Researcher: The target is the hydrogenase maturation nickel metallochaperone HypA from a Chloroflexota bacterium: MHEMRTAQRLVDEAVELMAEERAECVTDIEVVLDSAARLTADSVRQQFEVAAHGTPAEGAALHVRLAPGRYWCVDCTFEFSSLAPCGGACPRCGRRVLSLDGEAAAHVVAIGVAAP

The starting nanobody, numbered sequentially along its chain, is: QVQLQESGGGLVQPGGSLRLSCSASGSFFNLDKMGWYRQALGKQRELVANISSRGSTNYIDSVKGRFTISRDNAKNMVYLQMNSLKPEDTAVYFCNAKWRPFGSGTKIFSYWGQGTQVTVSS

Co-folded model of the target and the binder:
Amino acid sequence: MHEMRTAQRLVDEAVELMAEERAECVTDIEVVLDSAARLTADSVRQQFEVAAHGTPAEGAALHVRLAPGRYWCVDCTFEFSSLAPCGGACPRCGRRVLSLDGEAAAHVVAIGVAAP
Amino acid sequence: QVQLQESGGGLVQPGGSLRLSCSASGSFFNLDKMGWYRQALGKQRELVANISSRGSTNYIDSVKGRFTISRDNAKNMVYLQMNSLKPEDTAVYFCNAKWRPFGSGTKIFSYWGQGTQVTVSS
Repeated sequence: MHEMRTAQRLVDEAVELMAEERAECVTDIEVVLDSAARLTADSVRQQFEVAAHGTPAEGAALHVRLAPGRYWCVDCTFEFSSLAPCGGACPRCGRRVLSLDGEAAAHVVAIGVAAP
Repeated sequence: QVQLQESGGGLVQPGGSLRLSCSASGSFFNLDKMGWYRQALGKQRELVANISSRGSTNYIDSVKGRFTISRDNAKNMVYLQMNSLKPEDTAVYFCNAKWRPFGSGTKIFSYWGQGTQVTVSS
């Protein structure tokens, strides 16, 4: 997964959440990065600065935290966390699983906004 | 800062019930509005219900009368009791909490849990 594509998604998510808050400026973004991803926090920050230029998220403090990916087994109807890429197989039945974090290696868990 | 953890999701038959819980932890003084959102596969995240720190509630029309939001401020918990579940309620349910850090002036933080899956199928 390319760092710029990930950074662009983070900017887009942050701006969407900012609009939900009816704010005009994002000051902080907290991101969880899948520990199994081929991305580092530093590489995501670098590309975020580029992607955020000219957007309401420009200059926002990016806080990156690593965590295991979250997955769902449809057959066993339970969720679990895994360090393996794409969750590997269900620990109970061995079948393929779905990602609960989506296909992105990173996702926004919090934003800080300046009140209007 | 604030970390939110959802629980209580699962598989249920149409007409069944589930109770979602969300715990808030971290360094904060008072959480403001808390709520539940949901996101079905391939759709945008939508509000389901929210509740103010003073207990005032708001629901979207499609869940009124079936879902009840409540909170326990002492424990920093918010709950969603979901009754008369329908297949269209199938989604990942996300907890949300708003926080104004002490001394931040005009900043408002909006925190999200990672979600819990609810599946309603026959």

Modeller: All structures and effects here are computed by comparing predicted interfaces, and none is measured.

Researcher: What does F109L/Y111E do in the binder's CDR3?

Modeller: It ranks far worse, so the starting design remains the parent. There, F109 lies against target D28 and G112, and Y111 covers target A110. The mutant cannot be placed reliably. Losing both rings may uncover these small target residues, but this pair alone cannot apportion the blame.

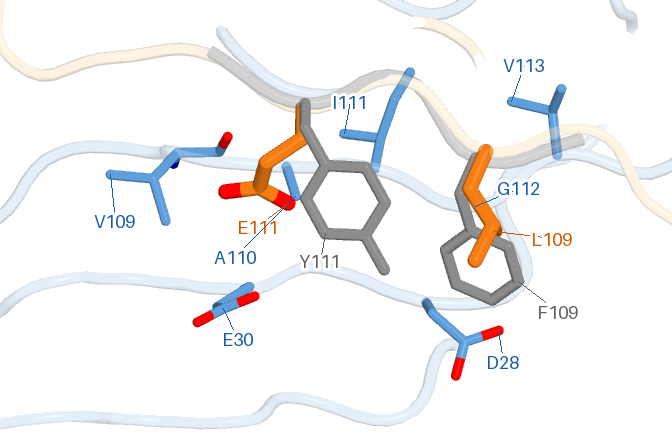
F109L/Y111E overlaid on the parent's pose near target D28, A110 and G112, with old side chains gray, new ones orange and target residues blue. Only one of the repeated predictions is pictured each time, with dashes for its possible hydrogen bonds; only those that persist from model to model count as bonds in the text.

Researcher: And I108S, also in CDR3?

Modeller: Predicted affinity is about the same, and the parent stays. Serine gives up isoleucine's contact with target A115 but preserves the backbone hydrogen bond to target V113. Such a bond needs no particular side chain, which may explain the tolerance.

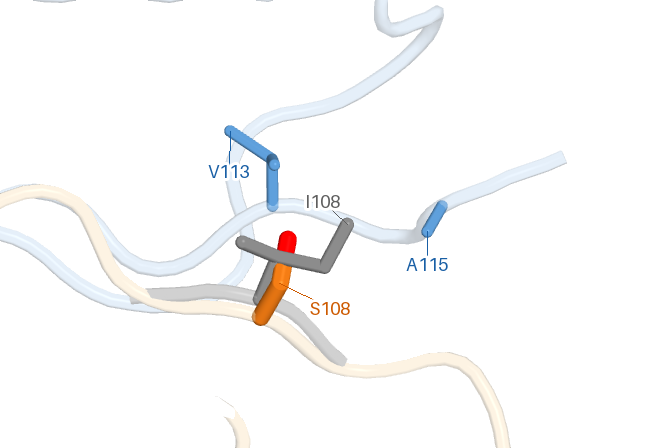
I108S beside target V113 and A115.

Researcher: What about F109L alone?

Modeller: It is expected to reduce affinity and is dropped. The contacts with target D28 and G112 give way to an uncertain pose. Glycine has no side chain, so a flat ring can lie close to the strand there, and branched leucine probably fits less well. The loss is smaller than with F109L/Y111E, suggesting that Y111E adds harm.

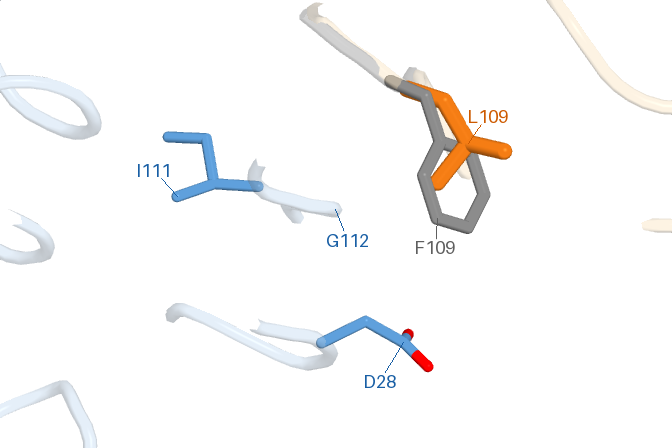
F109L with target D28, I111 and G112.

Researcher: How does T106M fare?

Modeller: It ranks level with the parent and is not kept. Both residues at this CDR3 position form a backbone hydrogen bond with target A115, and methionine's longer side chain finds no new partner.

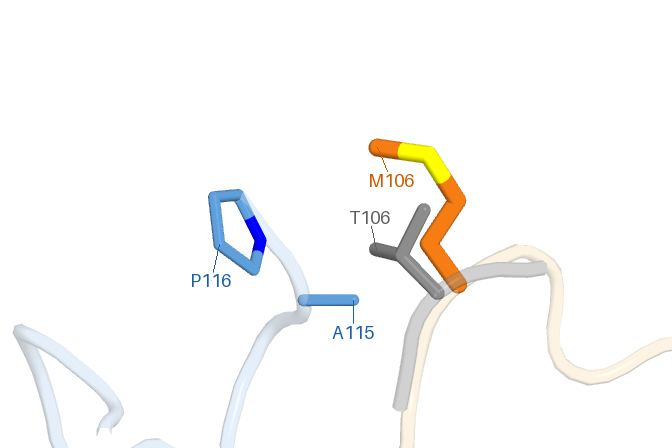
T106M near target A115 and P116.

Researcher: What happens with K98S/Y111W?

Modeller: Predicted affinity is far lower, so neither change stays. The parent's K98, in CDR3, forms a salt bridge with E21 on the target's helix, while Y111 rests on target A110. No dependable pose emerges for the mutant. Serine cannot supply the charge and tryptophan may be too bulky, so either could be responsible.

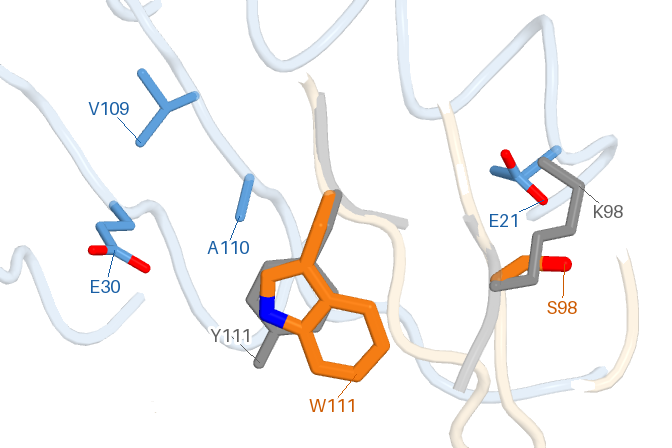
K98S/Y111W superimposed on the parent's pose, with target E21, E30, V109 and A110.

Researcher: And K98N/F109L?

Modeller: This is expected to be a much weaker binder and is discarded. Its placement is unresolved, and it lacks both the lysine that pairs with target E21 and the ring over target G112. It falls further than F109L alone, plausibly because neutral asparagine cannot replace the salt bridge.

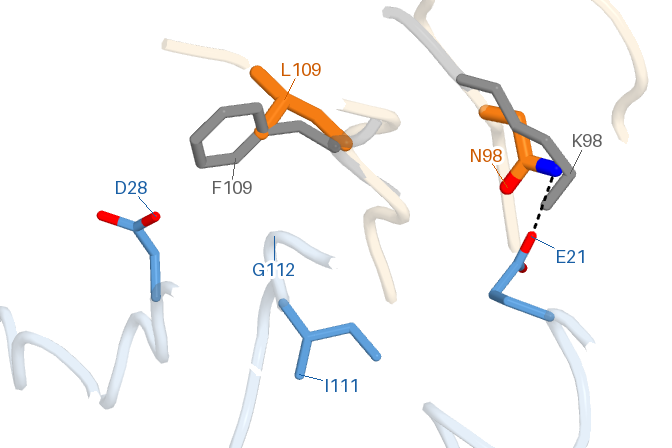
K98N/F109L among target E21, D28, I111 and G112.

Researcher: What does reversing a CDR3 charge with K107E do?

Modeller: It ranks better and becomes the parent. K107 lies against target T27 and forms a salt bridge with target D28, whereas glutamate only grazes target T27, V113 and A114. Binder S110 also loses its hydrogen bond to target E21. These contacts do not explain the gain, though they show that the D28 salt bridge is dispensable in the predictions.

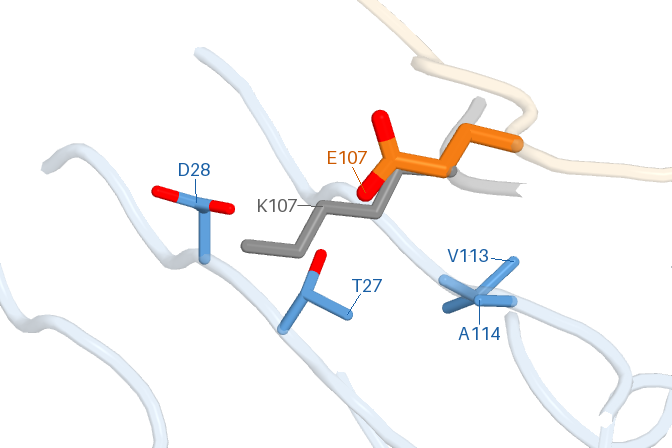
K107E with target T27, D28, V113 and A114.

Researcher: How about K98D/S110R?

Modeller: The pair is expected to enhance affinity, and both changes carry forward. At CDR3 position 110, arginine retains serine's contact with target L17 and its backbone bond to target I111, and adds a salt bridge with target E20. Binder K33 also pairs with E20, and framework W112 gains contact with target I111.

D98, however, replaces the salt bridge to target E21 with a nearby like charge. The new pairings with the acidic helix may outweigh that cost, but neither change is tested alone.

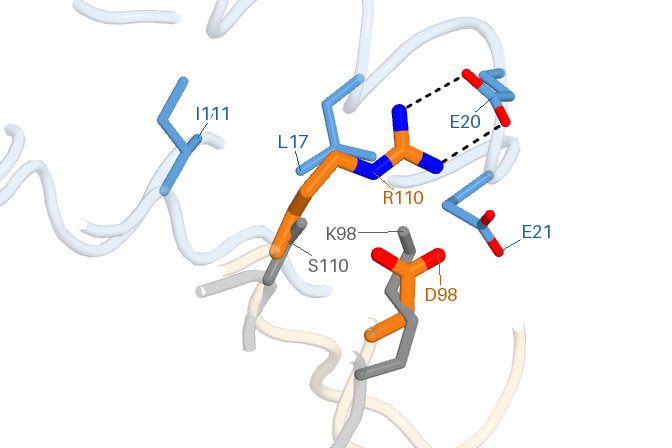
K98D/S110R beside target L17, E20, E21 and I111.

Researcher: What is the effect of E107I?

Modeller: Predicted affinity is much lower, and the parent stays. Its E107 rests on target A114, close to the like charge of target D28. Removing that repulsion might seem helpful, yet the mutant has no trustworthy pose. The contacts leave this unexplained.

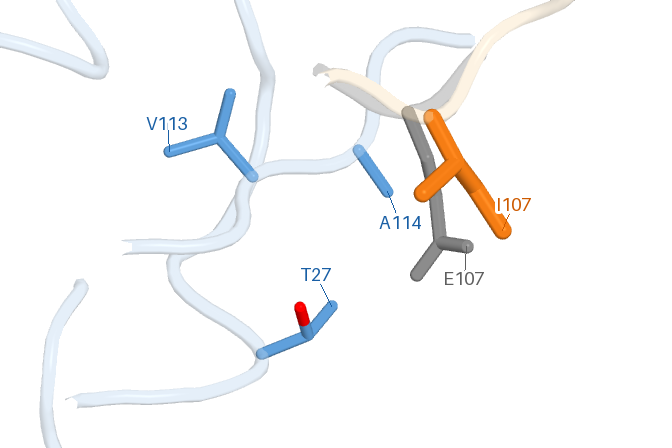
E107I near target T27, V113 and A114.

Researcher: And I108A/F109T?

Modeller: It ranks far worse and is set aside. In this parent, I108 leans on target E21 while its backbone bonds to target V113, and F109 covers target D28 and G112. With both side chains shortened, the binder's position is uncertain, probably because too little nonpolar surface remains to seat CDR3.

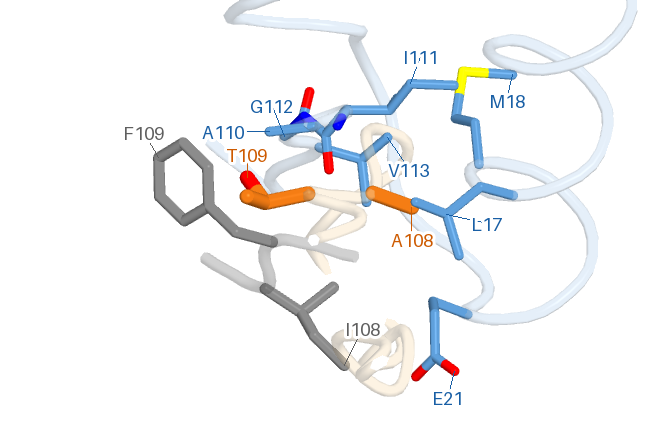
I108A/F109T laid onto the parent's pose, with target L17, E21, G112 and V113.

Researcher: What about I108D/Y111T?

Modeller: This is expected to reduce affinity sharply, so it is dropped. Aspartate would put a negative charge where isoleucine meets target E21, and threonine would cover less of target A110 than tyrosine does. Both are plausible costs, but the pose is too uncertain to confirm either.

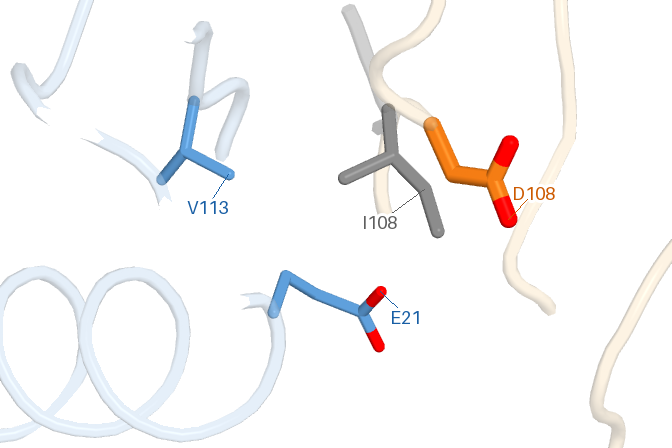
I108D overlaid on the parent's pose near target E21 and V113.

Researcher: How does R100L compare?

Modeller: It is expected to be a far weaker binder and is not kept. In the parent, R100 in CDR3 forms a salt bridge with target E21. Leucine cannot do that, and no reliable pose results. With aspartate at binder position 98, the positive charge of R100 may matter all the more.

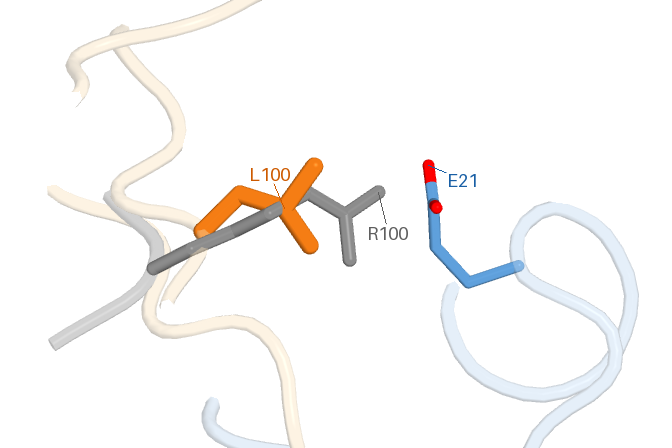
R100L superimposed on the parent's pose beside target E21.

Researcher: What does F109L do on the present parent?

Modeller: It ranks far worse and is again dropped. Replacing the ring over target D28 and G112 leaves the placement unresolved, as it does in the starting design. The changes adopted since then apparently do not make up for it.

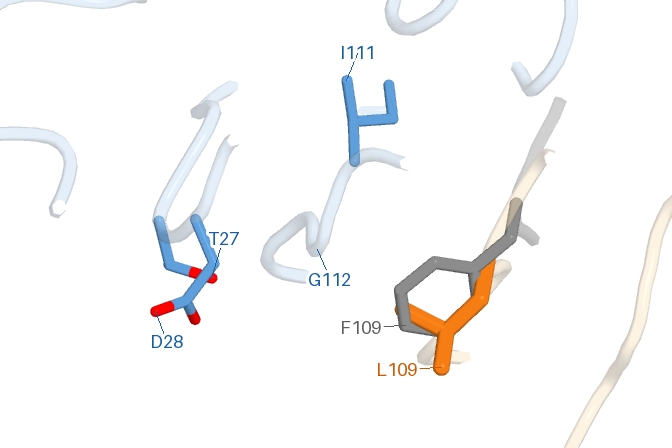
F109L with target T27, D28, I111 and G112.

Researcher: And F109Y/Y111F, which keeps both positions aromatic?

Modeller: Predicted affinity is far lower, so the parent stands. The pair adds a hydroxyl to the ring over target D28 and G112 and removes one from the ring over target A110, and the mutant finds no convincing pose. The added hydroxyl may be hard to accommodate, or the lost one may matter. Aromatic character alone does not seem sufficient.

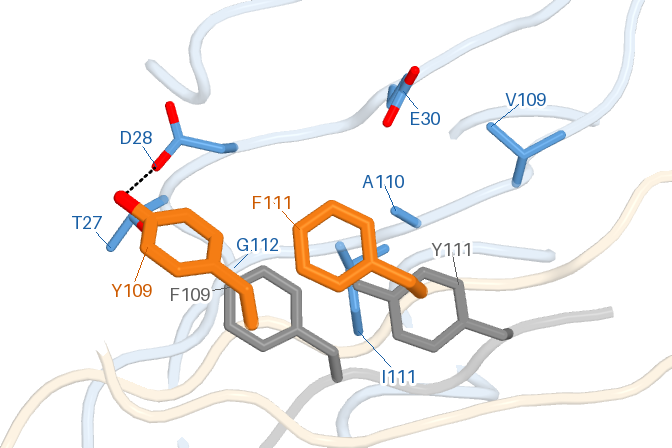
F109Y/Y111F near target D28, E30, A110 and G112.

Researcher: What happens with I108R/F109V?

Modeller: It ranks much worse and is discarded. Arginine could in principle pair with target E21, where I108 rests, but the uncertain pose offers no evidence that it does. Valine removes the ring over target G112, which could account for the loss, so arginine cannot be judged separately.

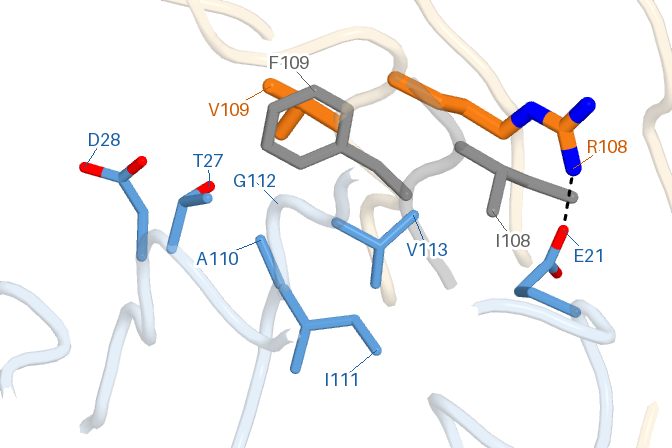
I108R/F109V laid onto the parent's pose, with target E21, D28, G112 and V113.

Researcher: How about E107I/I108F?

Modeller: This is expected to be a stronger binder and becomes the parent. F108 keeps the backbone bond to target V113 and extends side-chain contact from target E21 to L17 and V113, spanning helix and strand. I107 removes the like charge near target D28 but only brushes target V113 and A114. Binder W112 gains contact with target V109, while binder K33 loses its salt bridge with target E20.

E107I alone ranks far worse on the same parent, so adding F108 is what reverses the outcome, probably by filling that space better. Whether I107 helps alongside it is unknown.

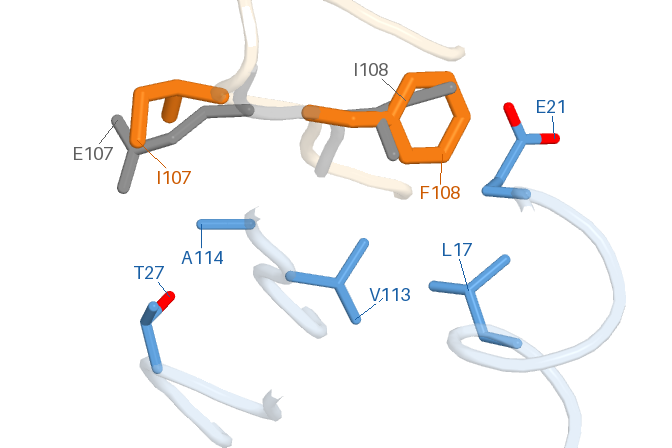
E107I/I108F among target L17, E21, V113 and A114.

Researcher: And I107L/F108W?

Modeller: Predicted affinity is lower, and neither change is kept. L107, like isoleucine, makes only glancing contact. W108 retains target E21 and V113 but trades target L17 for A23. Binder R100 loses its salt bridge with target E21, and framework L11 loses contact with target T77. The larger ring may shift the binder, though the pair does not isolate that effect.

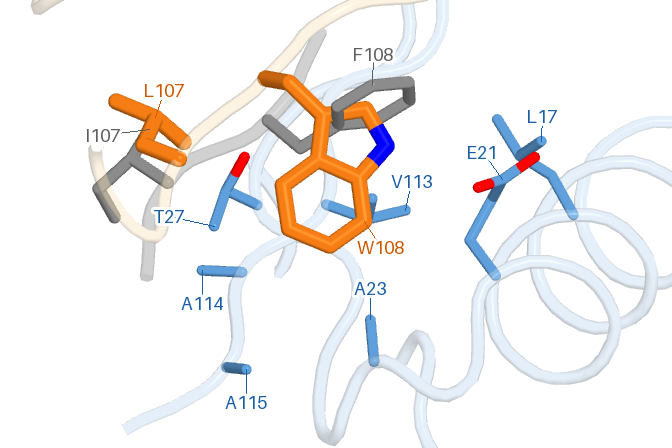
I107L/F108W with target L17, E21, A23 and V113.

Researcher: What does R100Q do?

Modeller: It is expected to reduce affinity, so R100 stays. Glutamine gives up the salt bridge with target E21 and makes no lasting target contact. Binder T106 no longer rests against target A115, nor W112 against target V109. Together with R100L, this suggests that the position needs positive charge, and polarity alone falls short.

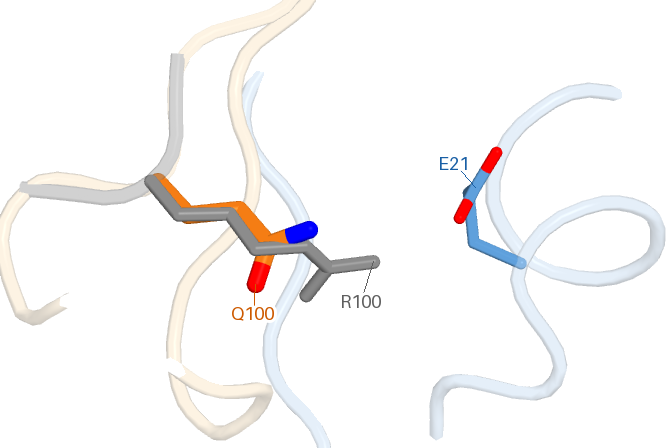
R100Q beside target E21.

Researcher: Which design is best overall?

Modeller: The one carrying K98D/K107I/I108F/S110R relative to the start. It ranks far better than the starting design, although its predicted interface is only moderately confident. Its sequence is: QVQLQESGGGLVQPGGSLRLSCSASGSFFNLDKMGWYRQALGKQRELVANISSRGSTNYIDSVKGRFTISRDNAKNMVYLQMNSLKPEDTAVYFCNADWRPFGSGTIFFRYWGQGTQVTVSS

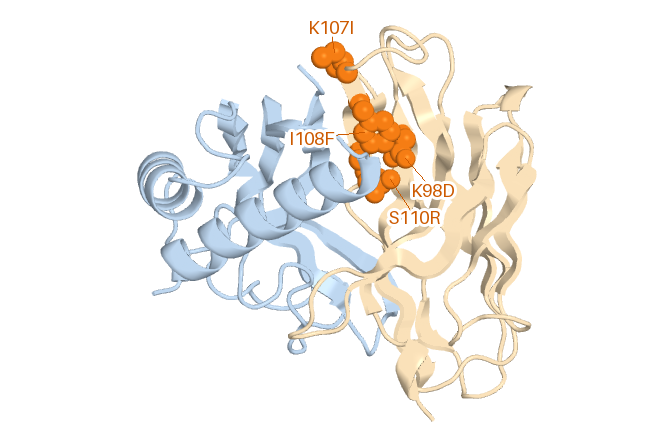
The final complex, with the target pale blue, the binder pale orange and side chains that differ from the start as orange spheres.

Researcher: What does this target want from a binder?

Modeller: The predictions favor a backbone that runs along the target's strand, with binder T106, F108, R110 and W112 hydrogen-bonding to target A115, V113, I111 and V109, respectively. On the side chains, they favor phenylalanine at binder 108 between target L17 and V113, and phenylalanine at 109 over target G112. Tyrosine at 111 over target A110 is worth keeping, though it is never changed alone. The acidic helix appears to want positive partners, with binder R100 reaching target E21 and R110 reaching both E20 and E21.

The framework also contributes, with binder R45 pairing with target E13, W112 covering target V108 through I111, and Q117 resting on target W72 and L100, though these positions are untested. Binder 106 tolerates methionine, while the effect of 107 depends on its neighbor.

The predictions argue against replacing F109 or neutralizing R100. Less certainly, since the evidence comes from paired changes, they also disfavor an acid or tryptophan at binder 108.